A methionine on a helix of Cofilin-2-like, from Callorhinchus milii, lies where two helices of a 93-residue minibinder meet this target. Everything said here about structures and binding comes from computed predictions, not measurements.

The target sequence is: AAPRFCNRLGAPPASGVQINGKVLSVFAEMKVHKTSEDVKKRKKFAIFKLNDEKTEIIYDEENVLLFGQMDEDTDGFQLLYDTLPTNDCRYAIFDVCYENKESKKKDLILLYWAPENASLKNRMIYASSLKKLSSSLGGVKLTWEVVGQDAYDRKELAAKLNQSVTNPQYFKLGKNDFFS

The starting binder is: MEEEELEERKEELLERAREFLERAEEVRERVKESDNEDLYEDFREFKLIARILKIALRFIEHTDDEELLDEFEAYLEWYIERADEFEEKLDEQ

In silico complex, binder last:
């Protein structure tokens, strides 16, 4: 249906933005666990962005981190931050690895990245497209809305996952992203 | 646009935006208390947009870019209408 807001106001929500099939297949690949020998080829994070025309969410294949590219000193949470632009928005799927009092966990989260120096237009288009993307992916533990660069914080993410940040231990497939 | 007219426009926009953000917080609390899960899901986008507008206020205060002001005003007006719709739904409960 045509959006009601695209008249003299001049600022359409992103109701016409489509989701490229590669986005869906990348997420499906990250969600499904396979044999242990495939672990190094699995993605720690993947990034999605609008194409130049702002008509489609596409996979940013040049900005991916694989678990096989990580070692004991690799901080995946920090690397994702370093990969995200300071002057534009992105989405990311991030495989959060942590341990709480009860268990070791790995959860896929959907990050909405809207730094203050991104254009207002892009921040709004990405925000308006977020529900459609989230619904299309299915199965993320949390949609994490990072509005402003300072909101990208381990303690904030841990709180949203209802987790303690005290004294966790690293576990099998990743480092504890909350203490790295 | 004349400098005086631009500053008057910015002052009016900032006042409207601050009023909207205060109203948005009140709507947020009502939606949360309603226990209406469908309404809460619809409200999440509105909440995110309000946060984006709040950050944008800093840029609006200091900009001479009329295109940015036009864009901000358009989003503000659109989301004021959304707040009206949410309040109407809340009043019907």

That methionine, target M124, and nearby L120 form a nonpolar patch against binder helices 2 and 3, while target K131 and E145 make salt bridges.

## Position 49

What does I49->F do in binder helix 2?

It gives a much poorer predicted binder. The isoleucine rests on target M124, and the phenylalanine also reaches A127 and S128, while binder W78 loses target F5. The ring may be too bulky to let the helices settle as before.

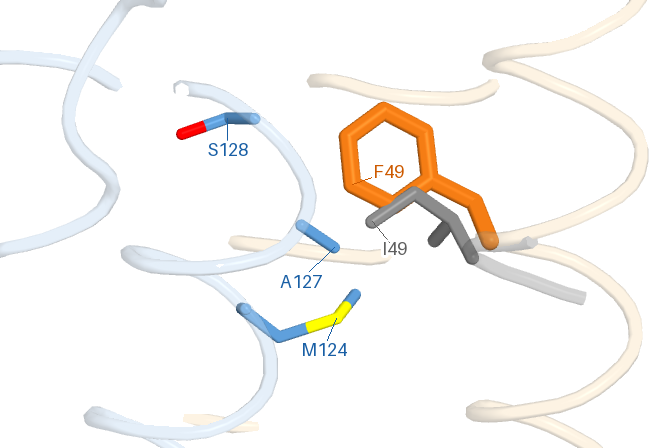
I49->F beside target M124, A127 and S128, with the old side chain gray, the new one orange and target residues blue. Each close-up shows one of several predicted models, with close polar atoms joined by dashes; the description keeps to bonds found in a majority of the models.

## Position 52

How does I52->P, one turn along helix 2, fare?

The design ranks far lower. I52 lies against target R123 and M124, whereas the proline variant cannot be placed reliably. Proline lacks a backbone amide hydrogen, so it probably disturbs the helix as well as the packing.

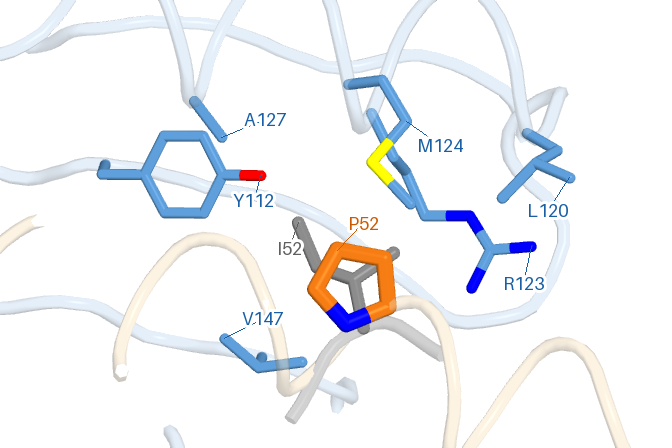
I52->P, laid onto the earlier pose, near target R123, M124 and A127.

## Methionine at 75

What follows from Y75->M in helix 3?

The substitution is predicted to be very damaging. The tyrosine touches target A11, L120 and M124, and with methionine no dependable binding arrangement emerges. A flexible chain may be a poor replacement for a broad, hydroxyl-bearing ring.

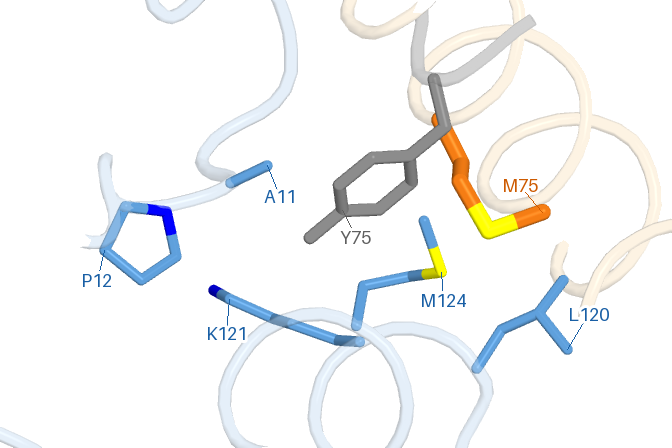
Y75->M with target A11, L120 and M124.

## Position 51

Where does R51->Y, in helix 2, leave the design?

It ranks far below the running best. Arginine forms a salt bridge with target E145 and leans on V147, but the tyrosine variant docks uncertainly. Loss of the charge pair is a likely cause.

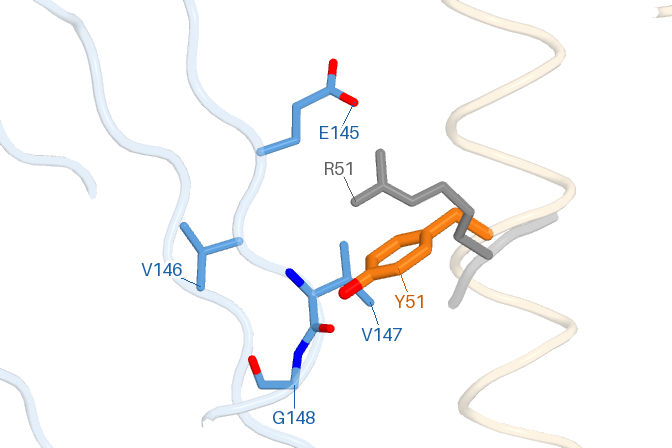
R51->Y, overlaid on the earlier pose, by target E145 and V147.

## Position 77

What is the effect of E77->L in helix 3?

It is predicted to be tolerated, without gain, and is not kept. The glutamate touches target L9, the leucine finds no lasting partner, and binder W78 loses target F5. These contacts appear to contribute little.

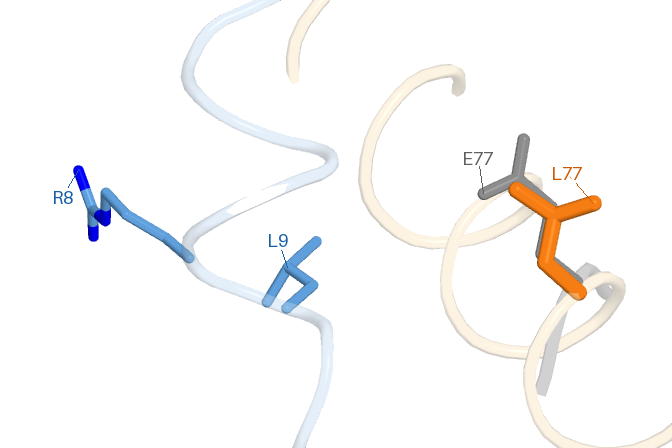
E77->L near target R8 and L9.

## Position 48

How does helix 2 take L48->P?

The result is a far poorer predicted binder. Leucine nestles among target Y112, A127 and E145, while proline leaves the binder's placement in doubt. It probably both empties that niche and distorts the helix.

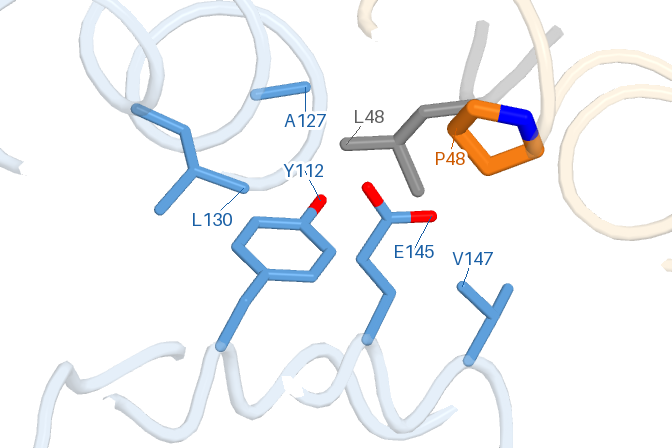
L48->P, set onto the earlier pose, among target Y112, A127 and E145.

## Glycine at 56

What happens with A56->G in helix 2?

It is computed to be strongly unfavorable. Alanine only grazes target L120 and R123, yet the glycine variant yields no trustworthy complex. Such light contacts hardly explain the drop; glycine's flexibility may weaken the helix.

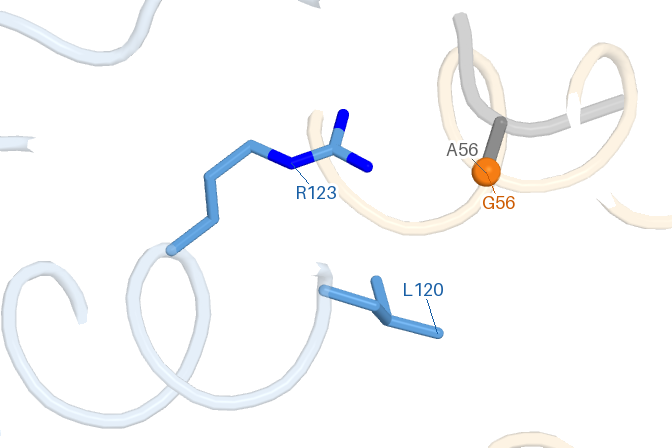
A56->G opposite target L120 and R123.

## Tryptophan at 75

How does the larger ring of Y75->W do in helix 3?

The design ranks lower. Tryptophan keeps target M124 but trades A11 and L120 for P12 and P13. Elsewhere, binder I52 gains target Y112 and binder W78 loses target F5. Packing against the target's loop may not make up for leaving L120.

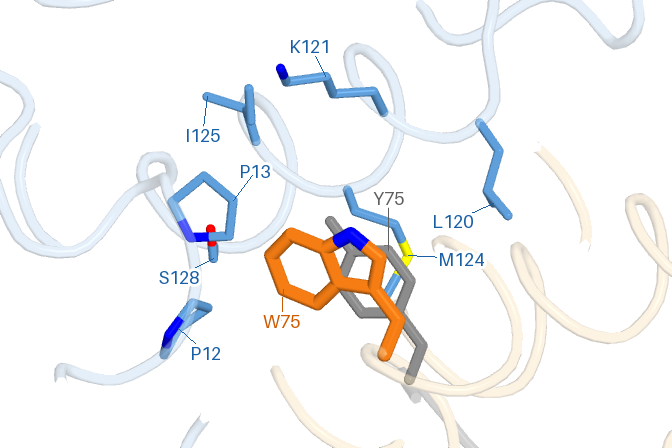
Y75->W with target P12, P13, L120 and M124.

## Position 71

What comes of E71->Q in helix 3?

It is predicted to be severely damaging. The glutamate lies against target L120 and K121 and hydrogen bonds to the K121 backbone, whereas glutamine gives no convincing docked structure. Their shapes are similar, which suggests that the negative charge matters.

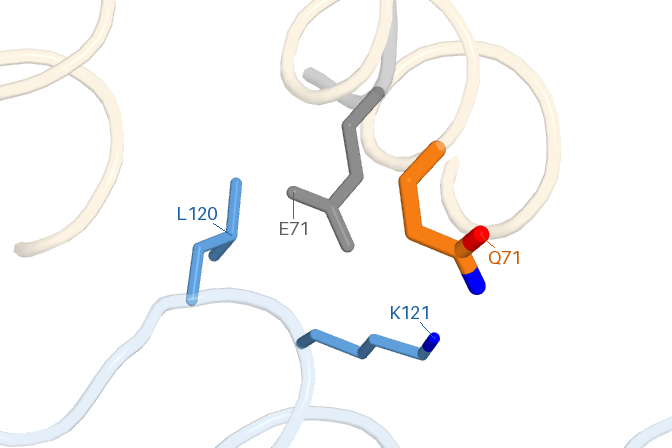
E71->Q next to target L120 and K121.

## Position 85

And E85->D, further along helix 3?

The design ranks about level with the running best and is set aside. Neither acid keeps a contact with the target, so shortening the side chain presumably changes little.

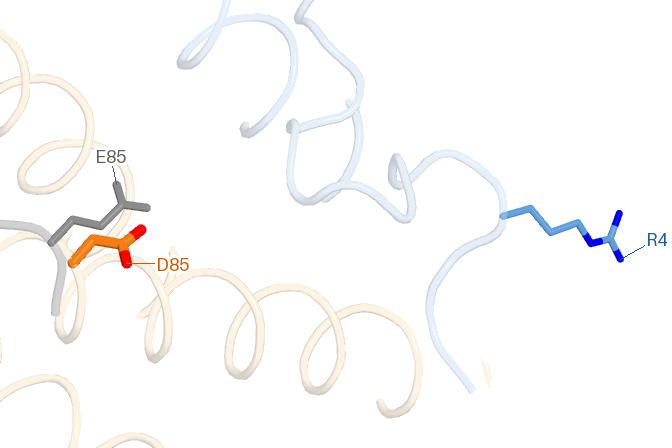
E85->D shown with target R4.

## Aspartate at 56

What does the added charge of A56->D do in helix 2?

It is computed to be roughly neutral, so the starting design remains the running best. Where alanine hardly reaches the target, aspartate meets L120 and forms a salt bridge with R123. Binder R51 also pairs with target D150. However, binder I49 loses target M124, and binder I55 and F59 lose target E116, so gains and losses may cancel.

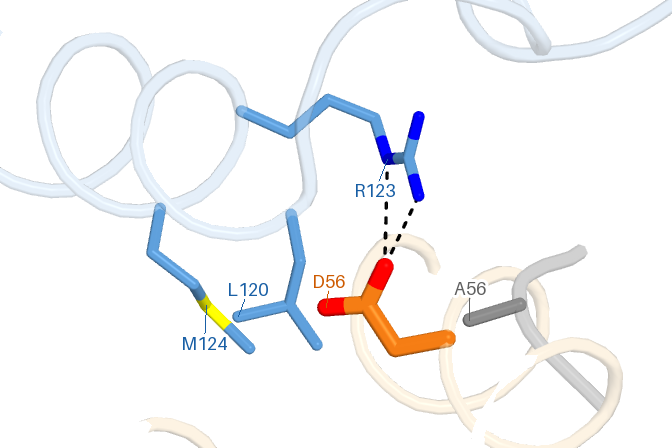
A56->D facing target L120, R123 and M124.

## Position 55

How does I55->L, a swap of isomers in helix 2, turn out?

It makes a better predicted binder, which becomes the running best. Both side chains rest on target E116 and V147, so the contacts do not explain the gain. Leucine's greater preference for helices may contribute.

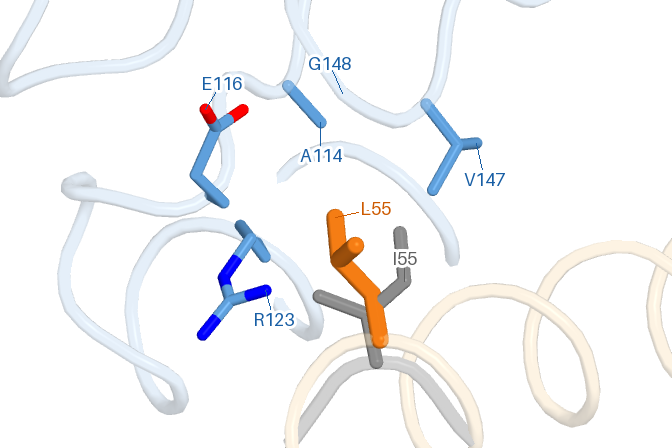
I55->L against target E116 and V147.

## Phenylalanine at 75

With L55 in the binder, what does Y75->F do in helix 3?

The design ranks much lower. Tyrosine here touches target L120 and M124, but phenylalanine keeps only M124, and binder F59 loses target E116 and N117. The hydroxyl may help orient the ring, although no hydrogen bond from it is evident.

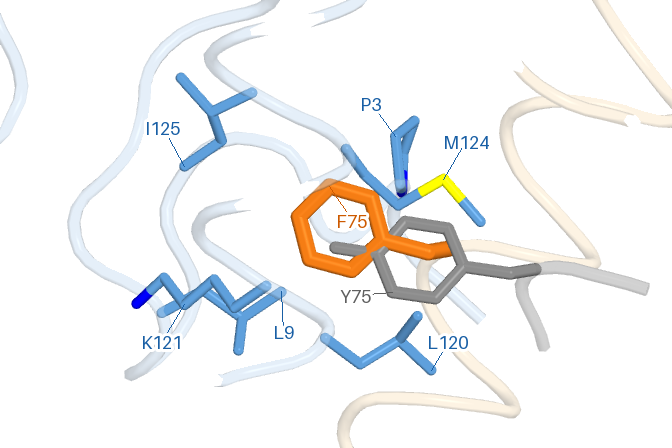
Y75->F near target L9, L120 and M124.

## Position 68

What about L68->Y in helix 3, again alongside binder L55?

It is predicted to be advantageous and is carried forward. In the running best the leucine only brushes target L120, whereas tyrosine packs against it. The binder also shifts, and its F59 leaves target E116 and N117. Fuller coverage of L120 may be responsible, though the shift makes the cause less clear.

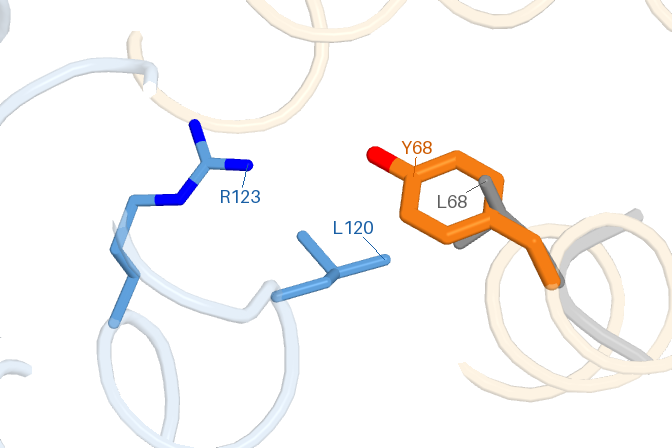
L68->Y beside target L120 and R123.

## Phenylalanine at 75, with Y68

How does Y75->F fare once the binder carries both L55 and Y68?

It is computed to be unfavorable and is not kept. Phenylalanine retains target L120 and M124 but exchanges L9 for K121, and binder R44 loses its salt bridge to target E145. Since L120 stays in contact, losing it cannot be the whole explanation at this position; the hydroxyl itself seems to matter.

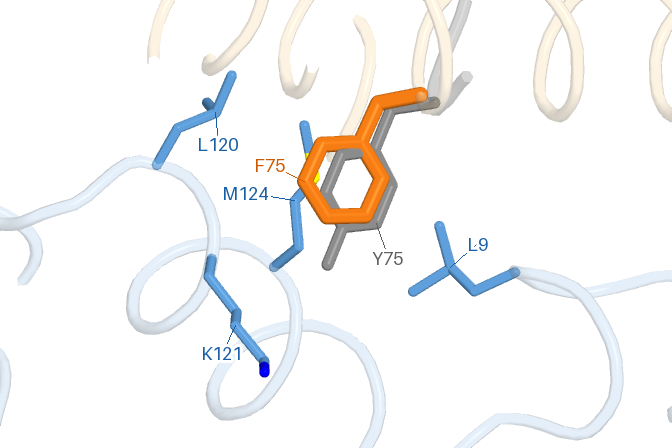
Y75->F in the Y68 binder, with target L9, L120, K121 and M124.

## What the target wants

The best design overall carries I55->L and L68->Y. It ranks far higher than the start, and its interface is predicted with confidence.

Its sequence is: MEEEELEERKEELLERAREFLERAEEVRERVKESDNEDLYEDFREFKLIARILKLALRFIEHTDDEEYLDEFEAYLEWYIERADEFEEKLDEQ

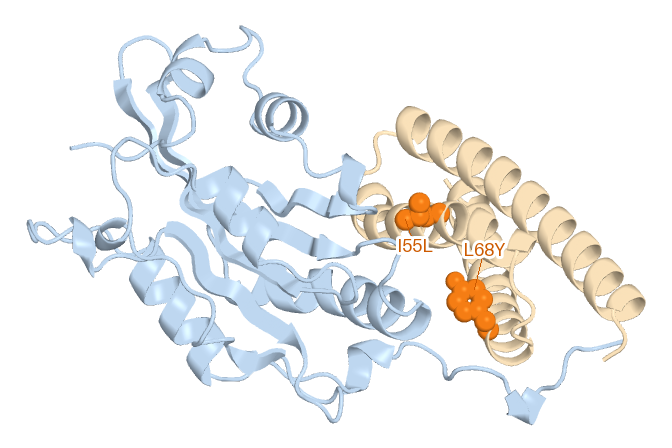
The whole final complex, with the target pale blue, the binder pale orange, and binder L55 and Y68 as orange spheres.

The predictions favor nonpolar cover over target L120 and M124. Binder I49, I52 and L53 supply aliphatic side chains to M124, while Y68, F72 and Y75 bring aromatic rings to L120. Tyrosine is preferred to leucine at binder position 68, and to methionine, tryptophan and phenylalanine at 75. Leucine suits binder position 48, by target Y112 and A127, and position 55, by target E116 and V147.

Around this core, the predictions favor keeping binder R51 opposite target E145 and a glutamate at binder position 71. Salt bridges from binder D42 to target K131 and from binder R44 to target E145 are also modelled, though neither binder position is tested.

The predictions argue against proline or glycine along the binding face of helix 2, a bulky ring at 49, and removing the charge at 51 or 71. The substitutions at 77 and 85 offer no predicted benefit, and neither do extra salt bridges that come at the cost of packing.